Reshaping an antibody Fv against a DUF721 domain-containing protein

The target is a DUF721 domain-containing protein from an Acidimicrobiia bacterium: MGLDPIGDMLTPFLERLGLARPDTAARLGTEWAELAGEPWATDTRPAGLNSGELVVEVRSAATVSVLRYRTGELLERLDEALGEGTVEVIRLRVAREPF

The starting Fv, numbered sequentially along each chain, is: VH: QVQLVQSGAEVKKPGASVKVSCKASGYNFTASRVSWVRQAPGQGLEWMGVIKVGETPNYAQKLQGRVTMTTDTSTSTAYMELRSLRSDDTAVYYCARARKNYLDVWGQGTTVTVSS VL: DIQMTQSPSSLSASVGDRVTITCRASEDIDDYLSWYQQKPGKAPKLLIYAASNVYTGVPSRFSGSGSGTDFTLTISSLQPEDFATYYCQQGYSGVTFGQGTKLEIK

Backbone model:
Amino acid sequence: MGLDPIGDMLTPFLERLGLARPDTAARLGTEWAELAGEPWATDTRPAGLNSGELVVEVRSAATVSVLRYRTGELLERLDEALGEGTVEVIRLRVAREPF
Amino acid sequence: QVQLVQSGAEVKKPGASVKVSCKASGYNFTASRVSWVRQAPGQGLEWMGVIKVGETPNYAQKLQGRVTMTTDTSTSTAYMELRSLRSDDTAVYYCARARKNYLDVWGQGTTVTVSS
Amino acid sequence: DIQMTQSPSSLSASVGDRVTITCRASEDIDDYLSWYQQKPGKAPKLLIYAASNVYTGVPSRFSGSGSGTDFTLTISSLQPEDFATYYCQQGYSGVTFGQGTKLEIK
Repeated sequence: MGLDPIGDMLTPFLERLGLARPDTAARLGTEWAELAGEPWATDTRPAGLNSGELVVEVRSAATVSVLRYRTGELLERLDEALGEGTVEVIRLRVAREPF
Repeated sequence: QVQLVQSGAEVKKPGASVKVSCKASGYNFTASRVSWVRQAPGQGLEWMGVIKVGETPNYAQKLQGRVTMTTDTSTSTAYMELRSLRSDDTAVYYCARARKNYLDVWGQGTTVTVSS
Repeated sequence: DIQMTQSPSSLSASVGDRVTITCRASEDIDDYLSWYQQKPGKAPKLLIYAASNVYTGVPSRFSGSGSGTDFTLTISSLQPEDFATYYCQQGYSGVTFGQGTKLEIK
């Protein structure tokens, strides 16, 4: 039902899969350090964006405990860089594999 | 900087309607949702519904048929209209910017008193 | 509808105390839970979203935990300005608030 008019070339399938528009997904994957800034650039990586929920993988549980106090800062940076409404919720997860 | 400013207090009689405005500033109004929450005197918070520009509003089932939520993008203002007022509609009415699952910025509230 | 039950309904505590408020959902809501603080005559303010993420500007003495049906808000060292009513809110299906917990400072 969400008919997005002409200027939005998004495919419904990308939105159903929870992916951001193709250019947003590309930017998250390749520009994370610039988009998110420190400490996110060093301690984390993006793991997926689904319906406004951005999963961010974190190097350790101790780091997660600190970053939970700074997710608002991250949201603000992502609102400015990607447009408000693209990311609405940050979900932190300890990475299963070191990175 | 992000701010929601609501219209002033209202006194209404049973059977009347009230329309509360909520002017947003400091963020992209069309990219976010506005939710309405009310609080009767001495009571807790009751969710009323949510609207985003270009989408059909989603109303609390209890209020379906009596409430209308609209937006005006030219003024970055959301409106909530409640019809067929009853004395138990006496409450403070809040607007709030809604993210997907939570309400991060709230207006100052608008007191609506419904009395005979 | 998903019902949210807070415990306790009210409590009194002293400056410096560790305070714990709990919230139980009638069904599994994953981590789609937020906490709000409301002082008399004022609008609520967001403290915690996604069960454990602390909102911008919220003091570090506030933390949240839990998932599924049981959630906790903790104030590690109570301050005089923490006198307020606290509400939990689920955002999993529709929106429902808990009934509130009044916190008084001795």

Nobody has measured binding here; every structure and outcome is a computed prediction.

Could VL Tyr32Asp, in CDR-L1, cost the binder some of its grip? No, the predicted grip tightens. The tyrosine hydrogen-bonds to the target's Glu53 and Arg91 and rests against Glu53. Aspartate instead forms a salt bridge with Arg91, which apparently outweighs having its negative charge near Glu53. This variant becomes the current lead.

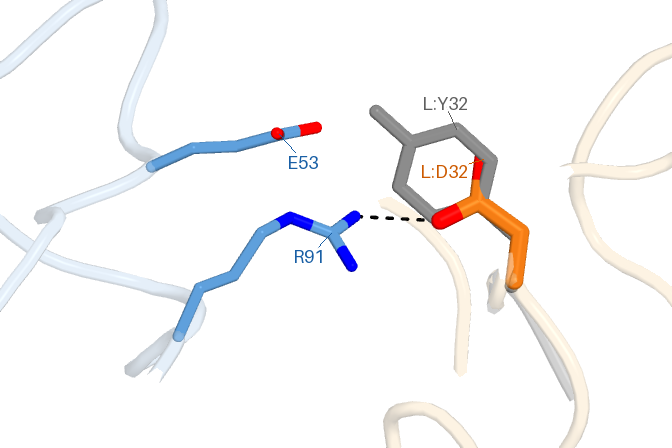
VL Tyr32Asp beside target Glu53 and Arg91, with the old side chain gray, the new one orange and target residues blue. These views use one predicted model apiece and draw its polar contacts as dashes; the description keeps to bonds found in a majority of the models.

Should we expect VH Ala31Ile together with VH Tyr102Phe to keep, gain or lose binding? They are likely to lose a great deal. In the lead, VH Ala31 of CDR-H1 lies against target Glu84, while VH Tyr102 of CDR-H3 touches Val89 and hydrogen-bonds to the backbone of Glu88. The variant cannot be placed reliably on the target. Added bulk or the missing hydroxyl could be responsible, and neither substitution is kept.

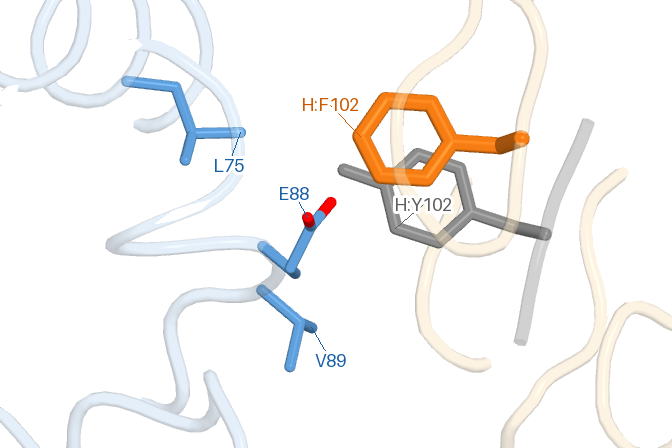
VH Tyr102Phe with target Leu75, Glu88 and Val89.

After VH Lys100Thr, does predicted binding go down? Yes, steeply, and no dependable binding mode emerges. This CDR-H3 lysine forms a salt bridge with target Glu53, hydrogen-bonds to the backbone of Ser51, and bonds to Glu88 through its own backbone. Short, neutral threonine presumably lacks both the reach and the charge for this acidic patch. Lysine stays.

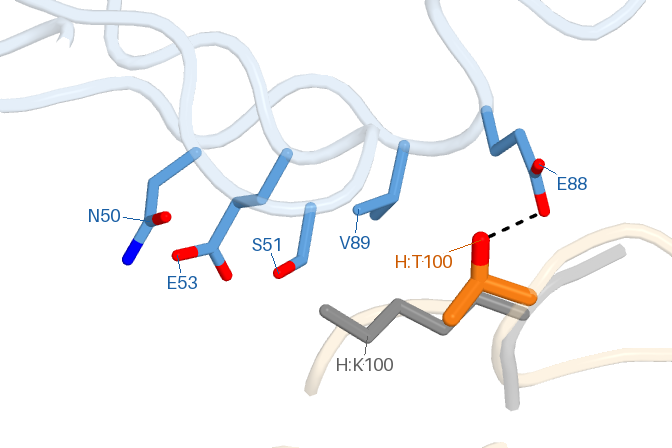
VH Lys100Thr with target Asn50, Ser51, Glu53, Glu88 and Val89.

Might VL Ser52His and VL Val54Gly, both in CDR-L2, loosen the hold? No, the modelled hold is firmer. Histidine still leans on the target's helical Arg68, though without the serine's hydrogen bond. Glycine gives up the valine's contact with target Tyr69 but keeps the backbone-to-backbone bond to Arg68. Losing contacts hardly explains a gain, and neither substitution can claim it alone. Both enter the lead.

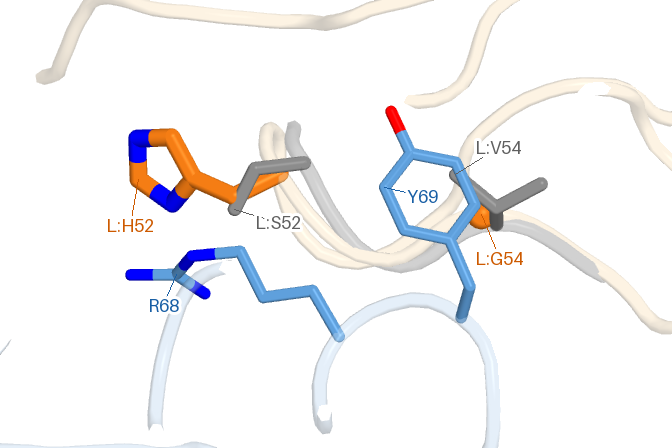
VL Val54Gly and VL Ser52His with target Arg68 and Tyr69.

What is expected of VH Tyr27Phe: more binding, less or the same? About the same. Either ring only grazes target Glu84 from CDR-H1, so the hydroxyl seems to contribute little. The lead is unchanged.

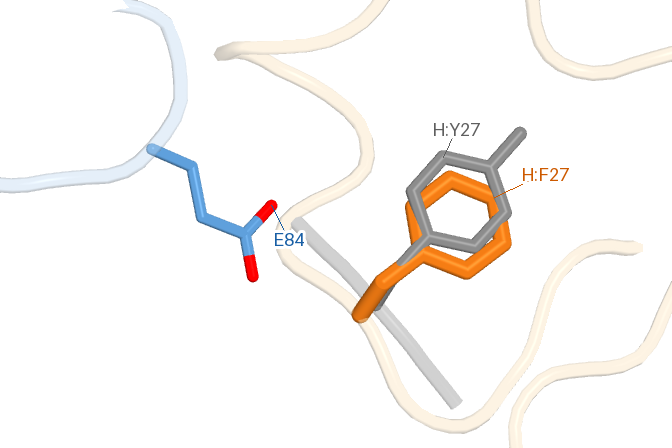
VH Tyr27Phe near target Glu84.

Does computed binding fall with VL His52Tyr and VL Gly54Val? Yes, it falls. Tyrosine rests on target Arg68 as histidine does, and valine recovers its contact with Tyr69. But VL Asn53 loses its hydrogen bond to Arg68, and VL Tyr49 comes away from target Val89. The added bulk may shift the loop and its neighbours, so the lead stands.

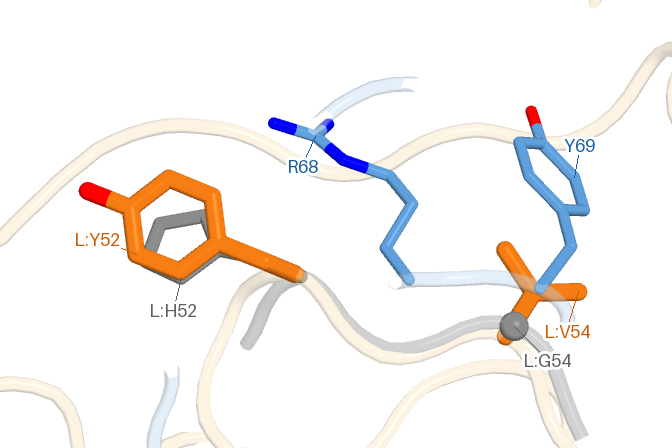
VL Gly54Val and VL His52Tyr with target Arg68 and Tyr69.

Could VH Arg99Thr with VL Tyr49Leu weaken the grip? Yes, severely in the prediction, which finds no trustworthy complex. In the lead, the CDR-H3 arginine pairs with target Asp79, and the framework tyrosine hydrogen-bonds to Thr71 while lying against Val89. Threonine has no charge and leucine no hydroxyl, but we cannot tell which matters more. Both are dropped.

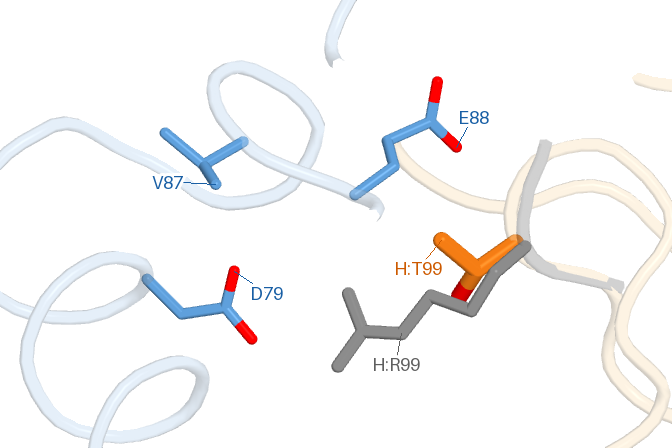
VH Arg99Thr, with the variant laid onto the earlier design's pose, near target Asp79, Val87 and Glu88.

Is VH Lys100Arg likely to keep, gain or lose binding? It is likely to lose heavily. Arginine preserves the salt bridge to target Glu53 and the backbone bond to Glu88, and VL Asp31 even gains a salt bridge to Arg91. Gone, however, are the bond to the Ser51 backbone and the packing against Glu53. Charge alone seems insufficient: lysine's compact tip probably fits where a broad guanidinium does not. Lysine stays again.

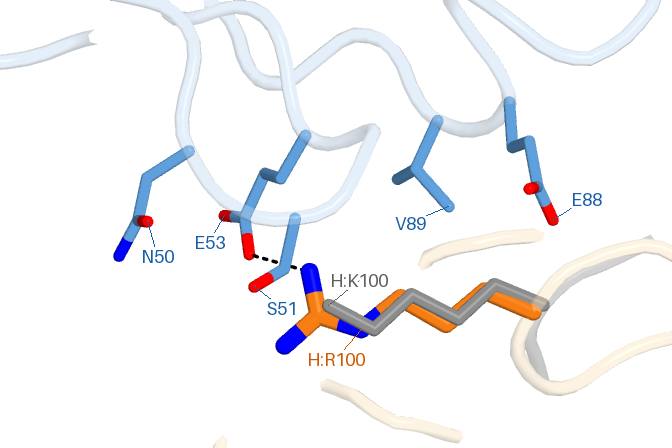
VH Lys100Arg with target Asn50, Ser51, Glu53, Glu88 and Val89.

With VH Arg33Lys and VL Asn53Ala, does predicted binding decline? Yes, sharply, leaving no reliable placement. In the lead, the CDR-H1 arginine forms a salt bridge with target Glu88, and the asparagine hydrogen-bonds to Arg68 and the Ile90 backbone. Lysine has less reach and alanine no polar side chain, so either could be at fault. Neither is adopted.

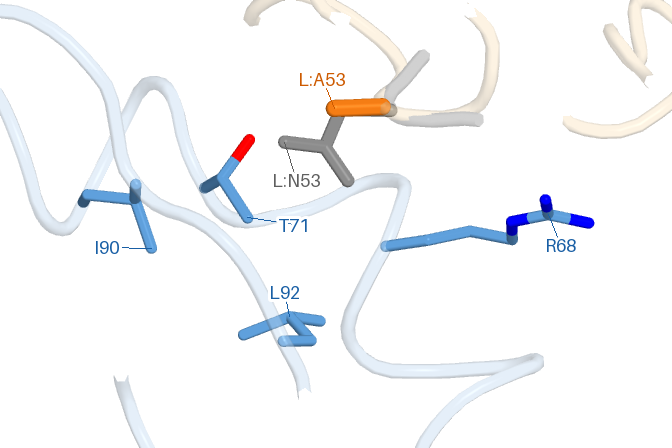
VL Asn53Ala with target Arg68, Thr71, Ile90 and Leu92.

Would VL Asp31Gln and VL His52Gln cost any grip? No, the predicted grip tightens greatly. In CDR-L1, residue 31 only brushes target Arg91, before and after. VL Gln52 trades the histidine's packing on Arg68 for a hydrogen bond to the backbone of Leu92, in a target strand. The framework backbone at VL Gly64 now bonds to Arg68, while VL Asn53 lets go of that arginine. The light chain seems to settle differently, and the pair joins the lead.

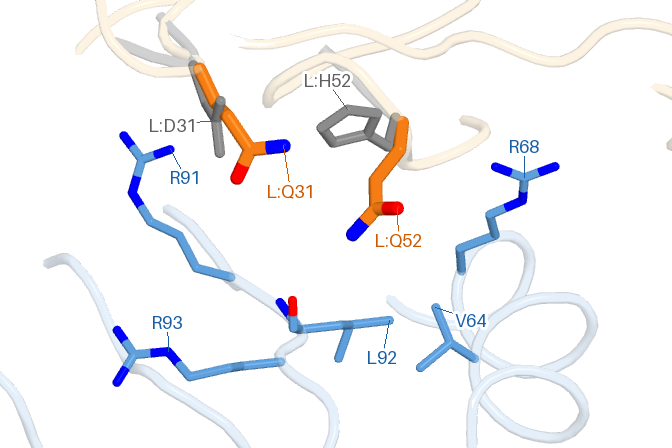
VL His52Gln and VL Asp31Gln with target Val64, Arg68, Arg91, Leu92 and Arg93.

What should we expect from the lone reversal VL Gln31Asp? A large loss of predicted binding. Aspartate gains a salt bridge to target Arg91, yet the bonds from VL Gln52 to Leu92 and from VL Gly64 to Arg68 vanish, and VL Gln52 and VL Asn53 fall back onto Arg68. So VL Gln31 matters in its own right and is retained. Perhaps another acid beside VL Asp32 draws the light chain into a poorer position.

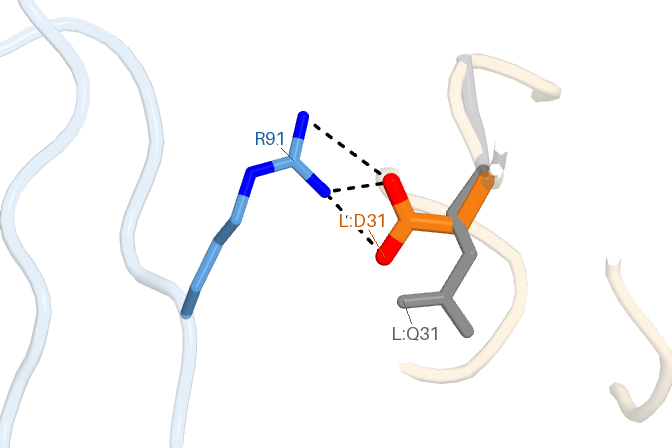
VL Gln31Asp near target Arg91, with the old binder laid onto the new pose.

Does modelled binding drop after VL Tyr49Leu and VL Asn53Val? Yes, a long way, and no credible complex is found. These hydrocarbon side chains cannot supply the tyrosine's hydrogen bond to target Thr71 or the asparagine's to the Ile90 backbone. Polar groups seem valuable here, although neither position has been changed alone. The lead keeps both residues.

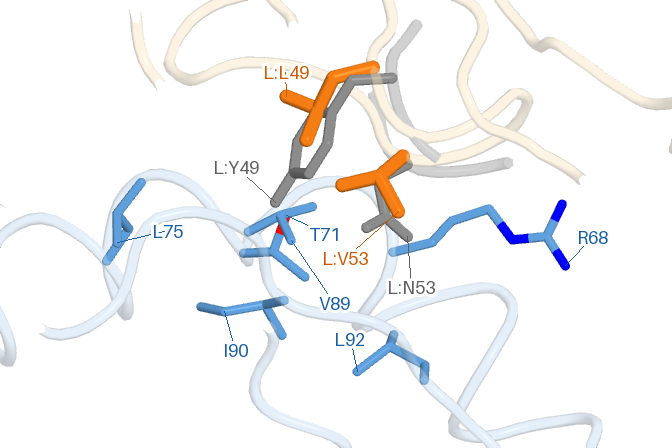
VL Asn53Val and VL Tyr49Leu with target Arg68, Thr71, Leu75, Val89, Ile90 and Leu92.

Could VL Gln52Pro slacken the hold? Yes, the computed hold is far weaker. Proline sits against target Arg68 but has no hydrogen to donate to the Leu92 backbone, and the bond from VL Gly64 to Arg68 disappears as well. Its rigid ring may also distort CDR-L2. Glutamine remains.

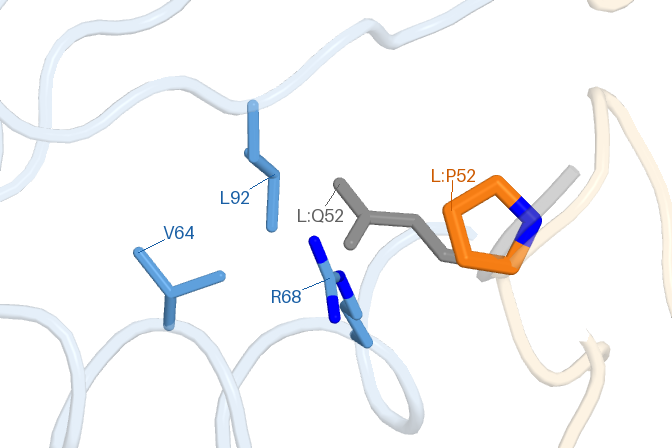
VL Gln52Pro with target Val64, Arg68 and Leu92.

Would VL Gly54Asn be expected to keep, gain or lose binding? To lose much of it. Asparagine keeps the backbone bond to target Arg68 and adds contact with Tyr69, while VL Asn53 comes to touch Thr71. But the framework backbone at VL Ser60 and VL Phe62 stops bonding to Tyr69, and VL Gln52 loses Leu92. Together with the valine variants, this suggests that a side chain here hinders the fit. Glycine stays.

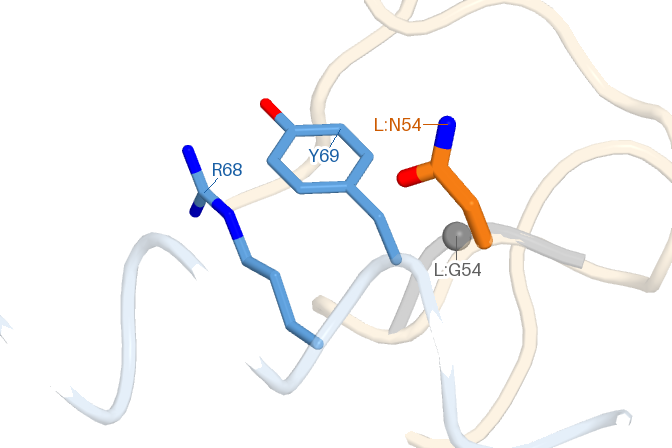
VL Gly54Asn with target Arg68 and Tyr69.

After VL Ala50Phe, is predicted binding lower? Yes, much lower. This CDR-L2 alanine scarcely meets target Val89, Ile90 and Arg91, whereas phenylalanine presses against that stretch of strand. VH Arg99 gains a bond to the Val87 backbone, and VL Asp30 pairs with Arg91 but nears the like charge of Glu53. Meanwhile VH Lys100 loses its salt bridge to Glu53, and VH Asn28 its packing on Glu84. The ring may wedge the binder out of position, so alanine is kept.

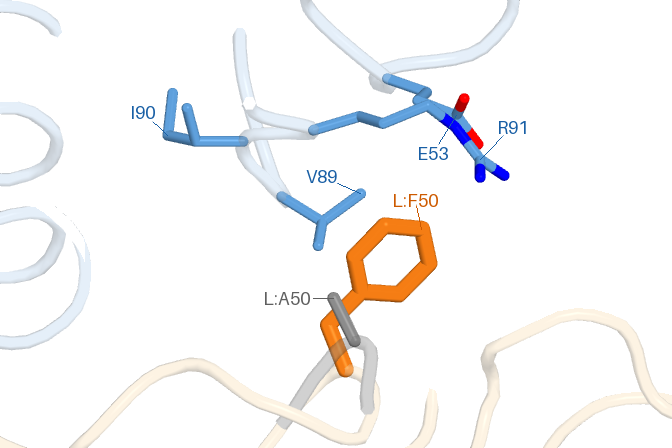
VL Ala50Phe with target Glu53, Val89, Ile90 and Arg91.

Might VH Asn28Thr and VH Arg33Tyr cost some grip? Yes, the predicted grip loosens. In CDR-H1, threonine keeps the backbone bond to target Glu84 and exchanges packing for a further hydrogen bond. Tyrosine makes no lasting contact, so the salt bridge to Glu88 is lost, although VH Arg99 now touches that glutamate. The missing charge is a plausible cause, but it is not tested alone. Neither substitution is carried forward.

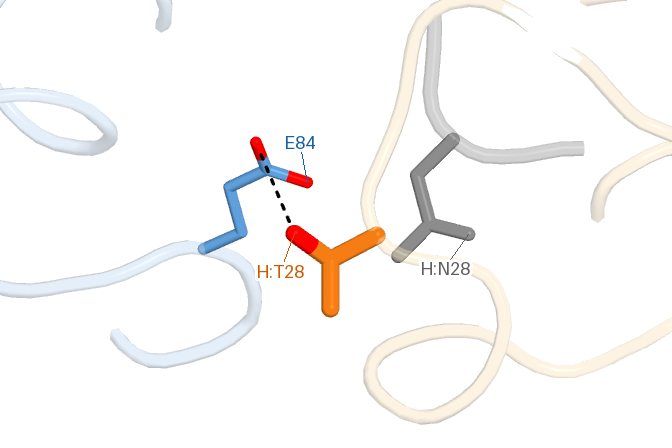
VH Asn28Thr beside target Glu84.

Is VH Ala98Leu, in CDR-H3, likely to keep, gain or lose binding? It is likely to keep about the same. Alanine has no steady contact, and leucine only skims target Glu88. VH Arg99 takes over the salt bridge to Glu88 from VH Arg33 and bonds to the Val87 backbone, an exchange that seems to break even. The lead does not change.

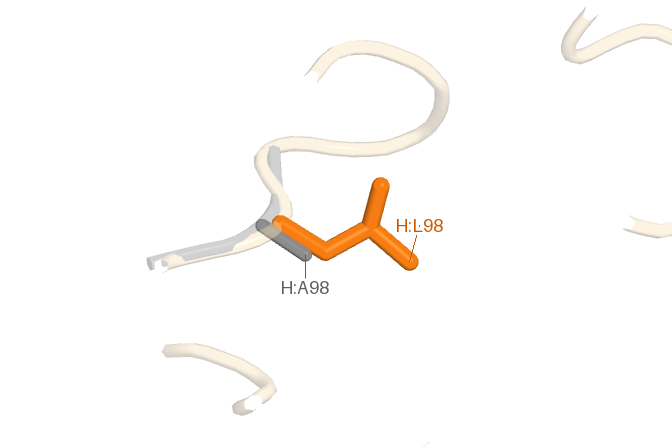
VH Ala98Leu, with no target residue close enough to be drawn.

Does computed binding go down with VH Arg99Lys? No, it goes up. The arginine's salt bridge to target Asp79 disappears, and lysine merely brushes Glu88, but VH Tyr102 regains contact with Val89. The slimmer side chain may let CDR-H3 settle better, though the contacts explain this only in part. Evidently the Asp79 bridge is dispensable in the model, and this variant becomes the lead.

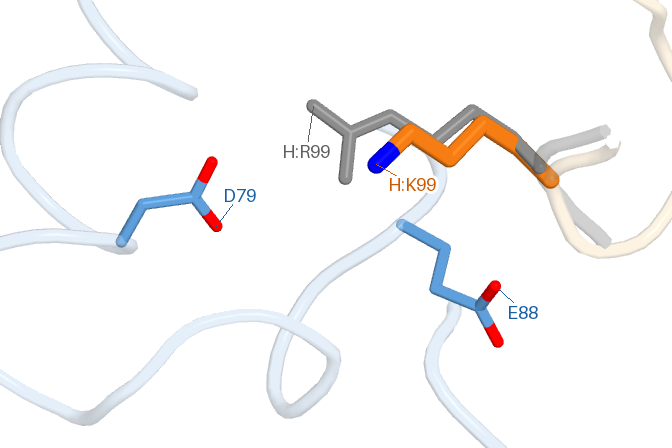
VH Arg99Lys with target Asp79 and Glu88.

The best design overall carries VH Arg99Lys with VL Asp31Gln, Tyr32Asp, Ser52Gln and Val54Gly. It is predicted to bind far better than the starting Fv, with a confidently modelled interface: VH: QVQLVQSGAEVKKPGASVKVSCKASGYNFTASRVSWVRQAPGQGLEWMGVIKVGETPNYAQKLQGRVTMTTDTSTSTAYMELRSLRSDDTAVYYCARAKKNYLDVWGQGTTVTVSS VL: DIQMTQSPSSLSASVGDRVTITCRASEDIDQDLSWYQQKPGKAPKLLIYAAQNGYTGVPSRFSGSGSGTDFTLTISSLQPEDFATYYCQQGYSGVTFGQGTKLEIK

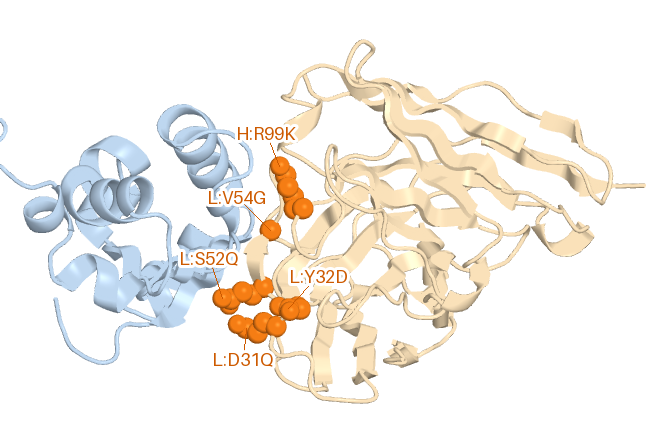
The whole final complex, with the target pale blue, the binder pale orange and side chains that differ from the start as orange spheres.

What, then, does this target want? At its acidic Glu53 and Glu88, the predictions favor lysine specifically at VH 100 and a positive partner for Glu88, here VH Arg33. They prefer lysine to arginine at VH 99. Opposite target Arg91, they favor aspartate at VL 32 beside a neutral glutamine at VL 31, whose backbone bonds to that arginine in the final model.

Along the target's strand and neighbouring helix, the favored designs keep hydrogen-bonding side chains: VH Tyr102 for the Glu88 backbone, VL Asn53 for the Ile90 backbone and VL Tyr49 for Thr71, with both tyrosines against Val89. VH Asn28 and VH Ala31 cover Glu84. These residues were changed only in pairs, so their individual importance is less certain. Glutamine is favored at VL 52, although its bond to Leu92 is not evident in the final model. Small residues suit VL 50 and VL 54, probably leaving room for the light chain's backbone to meet target Arg68 and Tyr69.

The predictions argue against bulk at those small positions, proline at VL 52, an acid at VL 31, and threonine or arginine at VH 100. Above all, they do not reward a new contact that comes at the expense of the surrounding fit.